# Fitting a minibinder's sheet to a GAF domain

The site on this GAF domain-containing protein posed a mixed chemical problem. Exposed tryptophans and smaller hydrophobic side chains lay among arginines, glutamates and accessible backbone groups, so a binder had to cover nonpolar surface while finding partners for the polar groups it screened from water. All structures and outcomes here were computed, and none was measured in an experiment.

Target sequence: MSKNKYEEVLMKIEKTLKEEKNAWKKLERVCELLREIPHYQWVGFYLVRGEELVLGPFSGEPTEHVRIPFGLGVCGRAAKEKRILVVQDVSKESNYLACSPKVKSEIVLPVFKEGEIIGELDIDSHYLSPFSDEDVSFLEVVAREVSDILYSIWRELHGWGKTSNL

Starting minibinder, 87 residues: MSILERLAESPFFYFEDDRGAELQVQQNSEGDIFIAVSARSRRDRRRLRRLLFRFARRNFGLSPREIRRRLASGGNLPPNVLWLVIR

Predicted complex (target, then binder):
Amino acid sequence: MSKNKYEEVLMKIEKTLKEEKNAWKKLERVCELLREIPHYQWVGFYLVRGEELVLGPFSGEPTEHVRIPFGLGVCGRAAKEKRILVVQDVSKESNYLACSPKVKSEIVLPVFKEGEIIGELDIDSHYLSPFSDEDVSFLEVVAREVSDILYSIWRELHGWGKTSNL
Amino acid sequence: MSILERLAESPFFYFEDDRGAELQVQQNSEGDIFIAVSARSRRDRRRLRRLLFRFARRNFGLSPREIRRRLASGGNLPPNVLWLVIR
């Protein structure tokens, strides 16, 4: 991956964060823009609620993993351990949640607000060992830049049970 | 406000019942609508199916046959999650 591609995508992300007004649409667009990187085939955000991850905005094929307990799979483990997990080959993971047979690798970055985990950025790839140090550095910047936006969606999720009951 | 009006304002809707079943609806930028129901227990599959069918019928006017067709073409049906996509 050329350095220009990461820079190009980051500039587009920063533009959408400034211009789009709706938090959900901002993050959906971020997911779409991240998929312009060839080895990012599925990109999504999860939101922390108690000790579970709830699927937020995403880009890619629909997934059954809409609700993931802490500790389960790469995403649940990253949430429990509160650290980045880079899995270069999922076939070697005993604790992996298979969504598609095409997925070969996964990177998960926790997102924090004031020291508390509020969600995660999750990326699946169809390639083995696709995530370089440059990918990690790039995605850490993205995760930091979206933290306030994800927090606003996190707040909406925690308010839904009180006001949206039909 | 209808679910379609709600999605036009914010393309996301969550509902959780008093037993822990959760219904999620998202609409993407292309207009596709993703609907999923989930629960903590695999024993809830029949109730999740009733919830999904009732929700899709009431809010999107789908017949039971249309719902079944989309579920079969929409992918996996694990015991504790059911989902479909309206394209």

The binder met the target mainly through four strands and their adjoining loops. Each trial made one mutation in the template, the best design up to that point, and was compared with it.

## The binder's first three strands

Trial 1, Y14→F, was predicted to weaken binding. On the binder's first strand, Y14 had rested against target V54 and L157 and hydrogen-bonded to the backbone of L55. Phenylalanine, which lacks the hydroxyl, lost that bond and traded V54 for R49. Binder E16 and G20 also lost their links to target R67, suggesting that the hydroxyl helped to position this part of the sheet.

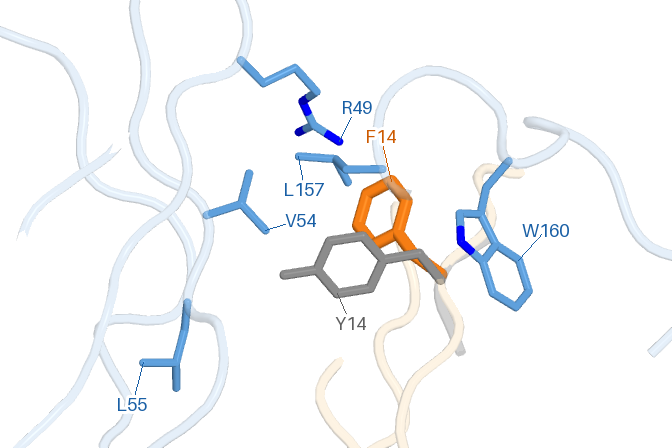
Y14→F, with the old side chain in gray, the new one in orange, and target R49, V54, L55, L157 and W160 in blue. In every panel, a dashed line is a polar contact in that particular model; only those that persist from model to model count as bonds in the text.

In trial 2, S38→P made predicted affinity fall steeply. This third-strand serine had only grazed target V66 and R67, yet the mutant could not be placed reliably on the target. Proline has no backbone NH and restricts the chain's angles, so it probably distorted the strand.

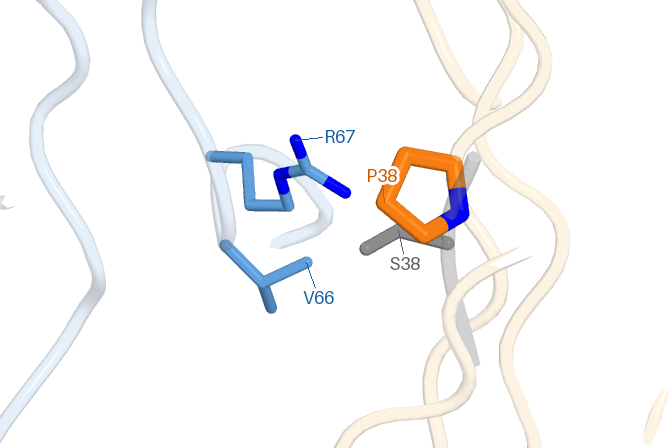
S38→P beside target V66 and R67.

Q24→E, in trial 3, was far inferior by the score. The second-strand glutamine had hydrogen-bonded to the backbone of target L55, and with glutamate no dependable complex emerged. The two are similar in shape, but a carboxylate cannot donate a hydrogen bond and is costly to bury.

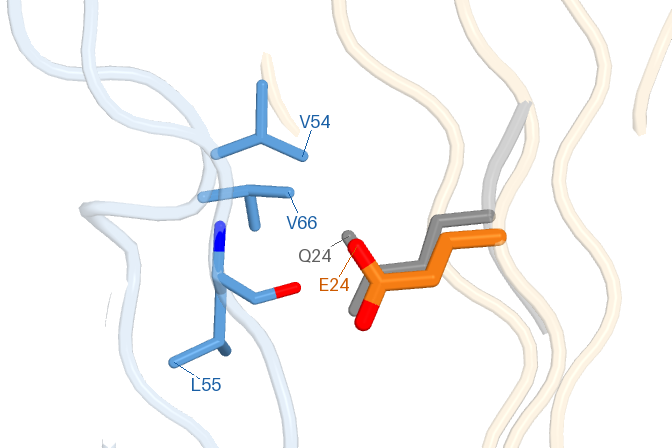
Q24→E near target V54, L55 and V66.

Trial 4 tested Q24→V, which was predicted to bind much worse. Again the binder's position was uncertain. Valine is uncharged and suits strands, so charge alone could not explain both results. Neither replacement could offer glutamine's amide to the target backbone, the likeliest shared cause.

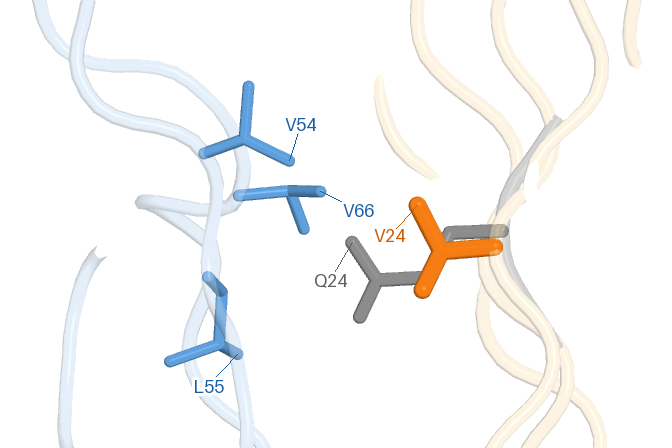
Q24→V with target V54, L55 and V66.

## The flanks, near target W24 and E64

With P11→T in trial 5, predicted affinity dropped sharply. In the loop before the first strand, proline had lain against target W24 and K25, whereas threonine kept only K25. Binder A8 and E9 gained backbone hydrogen bonds, but E16 lost its salt bridge to target R67. Proline's ring may have both shaped the loop and supplied a good surface for tryptophan.

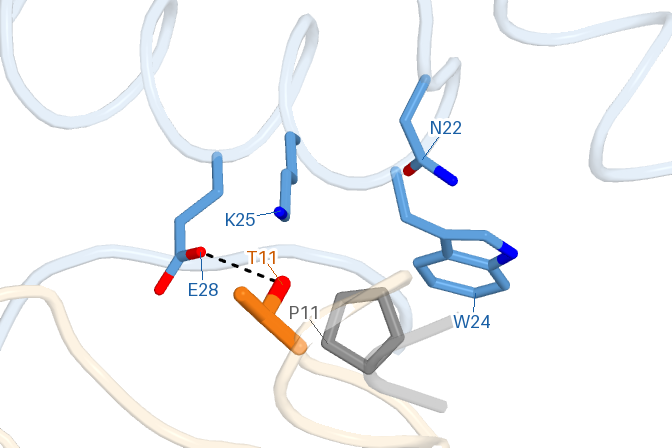
P11→T alongside target N22, W24, K25 and E28.

Trial 6, V81→K, was predicted to weaken binding greatly. This fourth-strand valine had touched target E64 and V66, and the lysine variant yielded no trustworthy arrangement. Although a nearby glutamate might seem to invite lysine, a short, branched hydrophobic residue probably suited both the strand and V66 better.

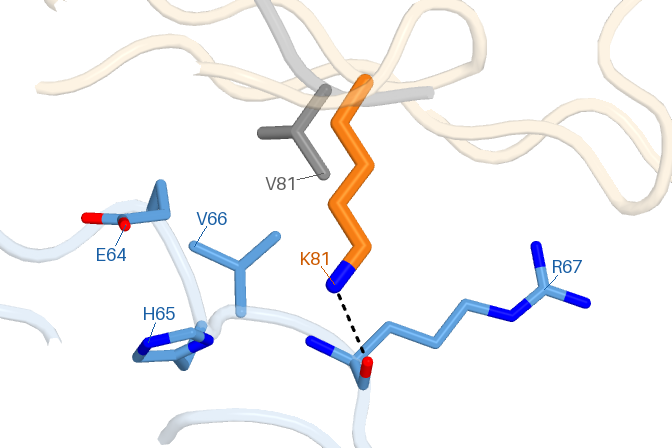
V81→K near target E64, H65, V66 and R67.

W83→I, on the same strand, was inferior by the score in trial 7. Tryptophan had spanned target P62 and E64, while isoleucine reached only E64. New contacts appeared elsewhere, but binder V81 and V85 lost touch with target V66 and P62, respectively. The broad ring seemed to help seat the whole strand.

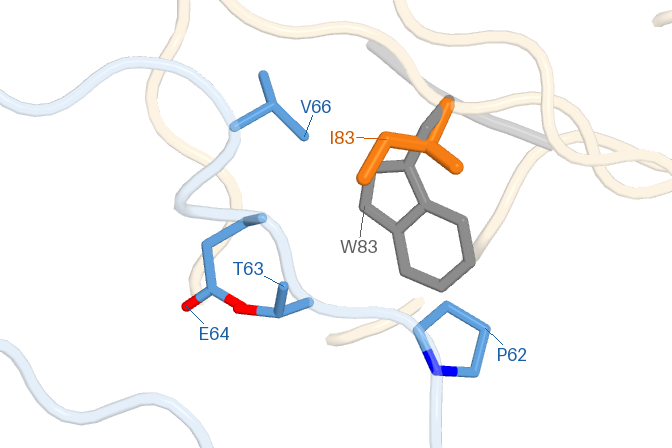
W83→I beside target P62, T63, E64 and V66.

In trial 8, F12→Y was predicted to strengthen binding. At this first-strand position, tyrosine preserved the packing against target W24, added contact with W160 and hydrogen-bonded to E156. The hydroxyl's acidic partner offered a plausible reason for the gain in this background. The Y12 variant replaced the starting design as the template.

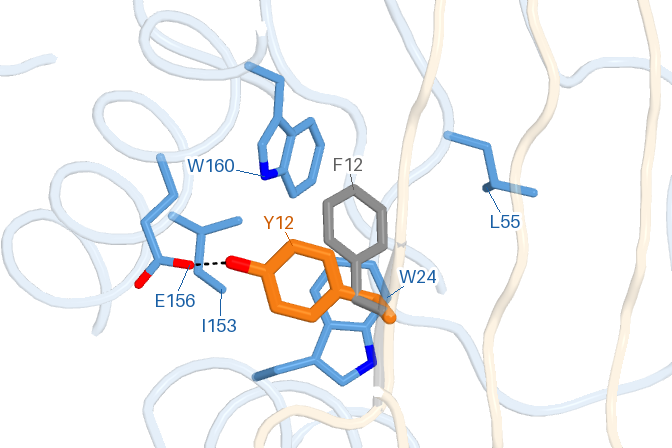
F12→Y among target W24, L55, I153, E156 and W160.

## The second helix and the interface rim

Trial 9 made L51→I, and predicted affinity fell. Neither residue, in the binder's second helix, kept up a contact with the target. Elsewhere, binder E22 gained a salt bridge to target R67 as E16 lost its own, and binder S29 and F34 let go of target E28 and V66. Isoleucine's branching may have disturbed the helix, but no direct contact explained the result.

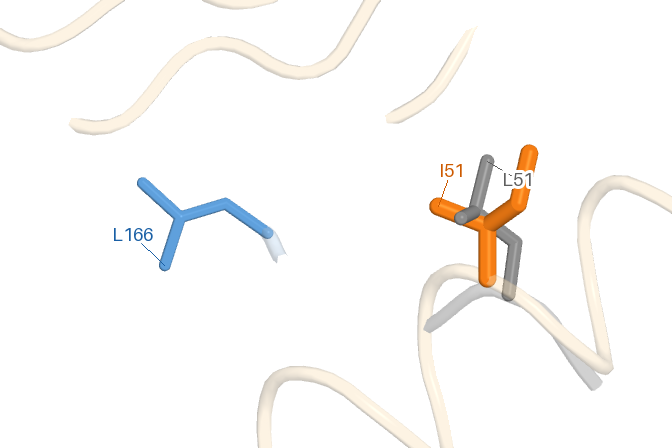
L51→I shown with target L166.

P78→R, in trial 10, was superior by the score and was carried forward. In the template, this loop proline had no persistent target contact. Arginine lay along target E64 and H65 and hydrogen-bonded to the backbone of R67, while binder E22 regained its salt bridge to R67. A long, positive hydrogen-bond donor apparently suited this stretch of acidic side chain and open backbone.

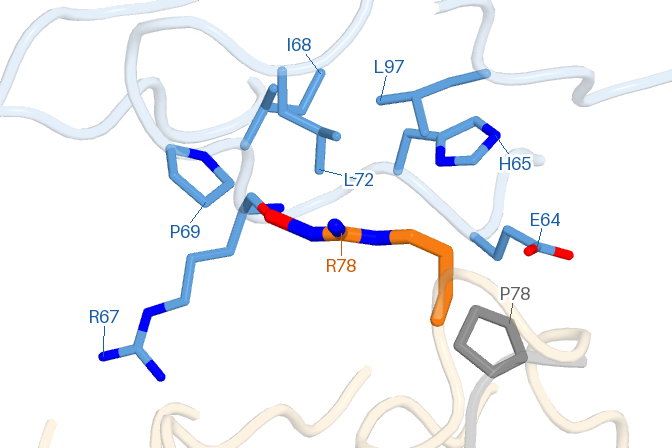
P78→R with target E64, H65, R67 and their neighbours.

Trial 11, the reversion Y12→F, was predicted to bind better. Phenylalanine kept target W24 but gave up W160 and the bond to E156. Among other shifts, binder Y14 gained packing against target R49, and binder R78 a hydrogen bond to target H65. The local contacts did not explain the gain, but since trial 8 had lacked R78, the preference at position 12 seemed to depend on the rest of the design. The template now carried F12 and R78.

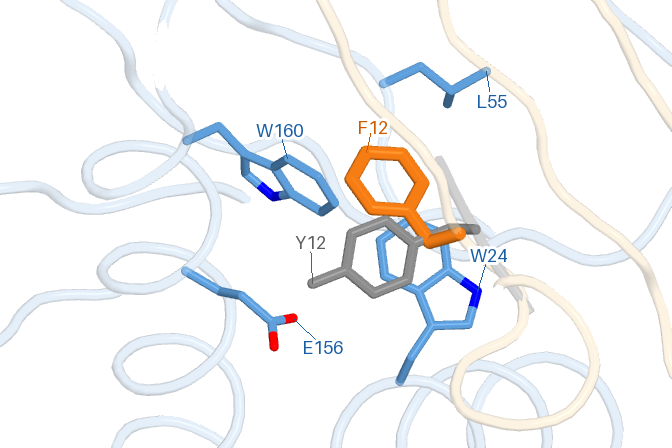
Y12→F beside target W24, L55, E156 and W160.

## The charged patch around target R67

Predicted affinity rose with E22→D in trial 12. The second-strand glutamate had formed a salt bridge with target R67 but also sat close to the negative charge of target E52. Aspartate, one methylene shorter, kept the bridge without that close approach, probably easing repulsion. Binder E16 also gained packing against target R49, and binder S38 a hydrogen bond to R67. D22 joined the template.

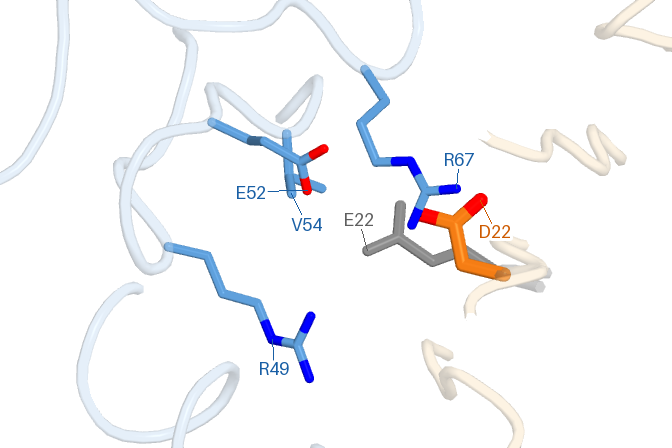
E22→D among target R49, E52, V54 and R67.

Trial 13, S38→F, was far inferior by the score. By now serine was hydrogen-bonded to target R67 through both backbone and side chain, and phenylalanine replaced those bonds with simple packing. Despite some new contacts, binder R6, Y14 and E16 lost their packing against target W160, V54 and R49, respectively. The bulky ring had probably shifted the sheet.

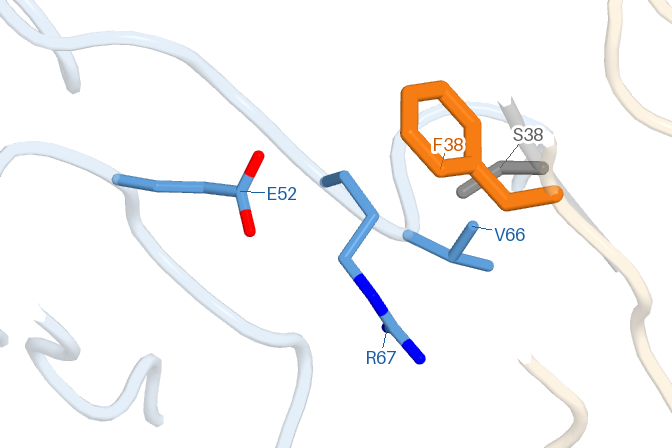
S38→F near target E52, V66 and R67.

## The first helix and the third strand's hydrophobic face

R6→Q left predicted affinity essentially unchanged in trial 14, and the template kept R6. Arginine in the first helix had leaned on target W160, whereas glutamine made no lasting contact. That interaction appeared to contribute little.

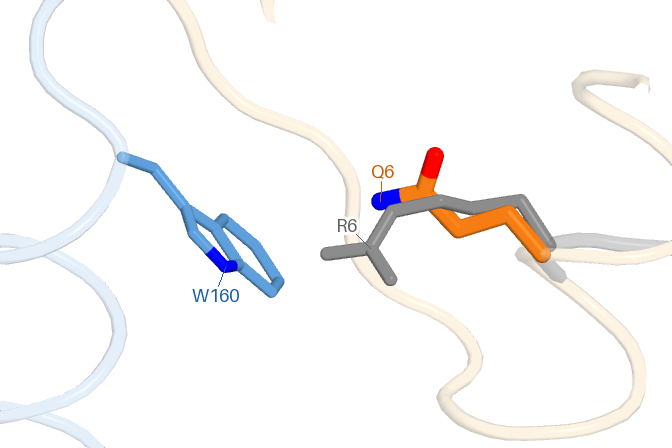
R6→Q shown with target W160.

In trial 15, A36→P was predicted to weaken binding severely. The third-strand alanine had sat against target V66, and the mutant gave no credible bound structure. As at position 38, proline probably disrupted the strand's backbone, so the result said little about the best side-chain size here.

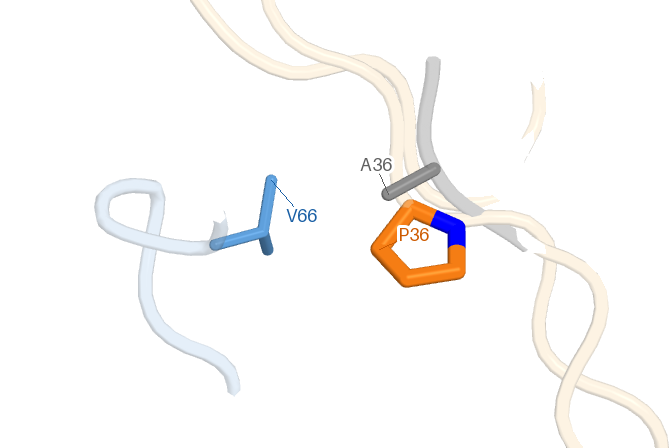
A36→P next to target V66.

F34→H, in trial 16, brought a large fall in predicted affinity. From the same strand, phenylalanine had covered target P62 and V66, while histidine only brushed F58 and P62. Binder A36 lost V66, and binder W83 exchanged target E64 for L55 and F58. The smaller, more polar ring was likely a poor match for this hydrophobic patch.

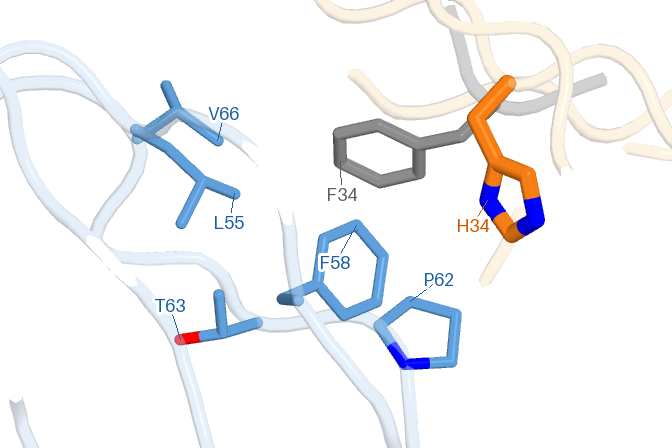
F34→H with target L55, F58, P62, T63 and V66.

## The whole interface

The best design was the template from trial 12. It differed from the start only by E22→D and P78→R, yet was predicted to bind far better, with a confidently modelled interface.

Final sequence: MSILERLAESPFFYFEDDRGADLQVQQNSEGDIFIAVSARSRRDRRRLRRLLFRFARRNFGLSPREIRRRLASGGNLRPNVLWLVIR

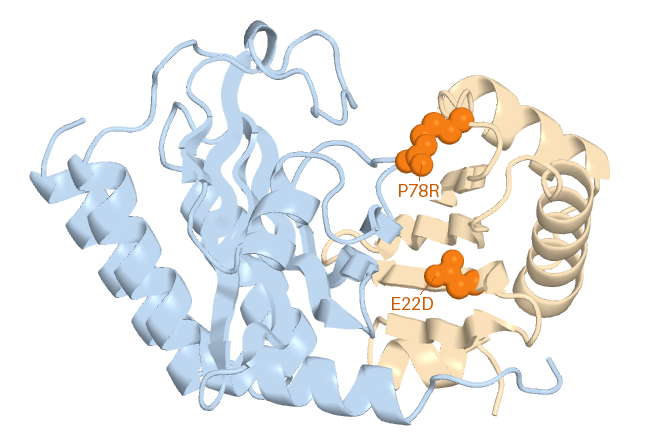
The final complex, with the target in pale blue, the binder in pale orange, and the side chains from E22→D and P78→R as orange spheres.

The predictions favored a binder that met the target's nonpolar patches with rings and compact hydrophobic residues: P11 against target W24, F34 over P62 and V66, W83 across P62 and E64, and V81 beside it. Position 12 held an aromatic ring against W24, with the value of a hydroxyl apparently depending on context. Among polar groups, they favored the amide of Q24 at the target's L55 backbone and the hydroxyl of Y14, whose partner was L55 at first and target R49 in the final model. Around target R67, they preferred a short acid at binder position 22, a small hydrogen-bonding residue at 38, and arginine at 78 reaching toward target E64 and H65.

The predictions argued against proline at 36 or 38, bulk at 38, lysine at 81, smaller side chains at 34 and 83, and removing the hydrogen-bond donors at 14 and 24. They also favored keeping L51, even though it made no steady contact with the target.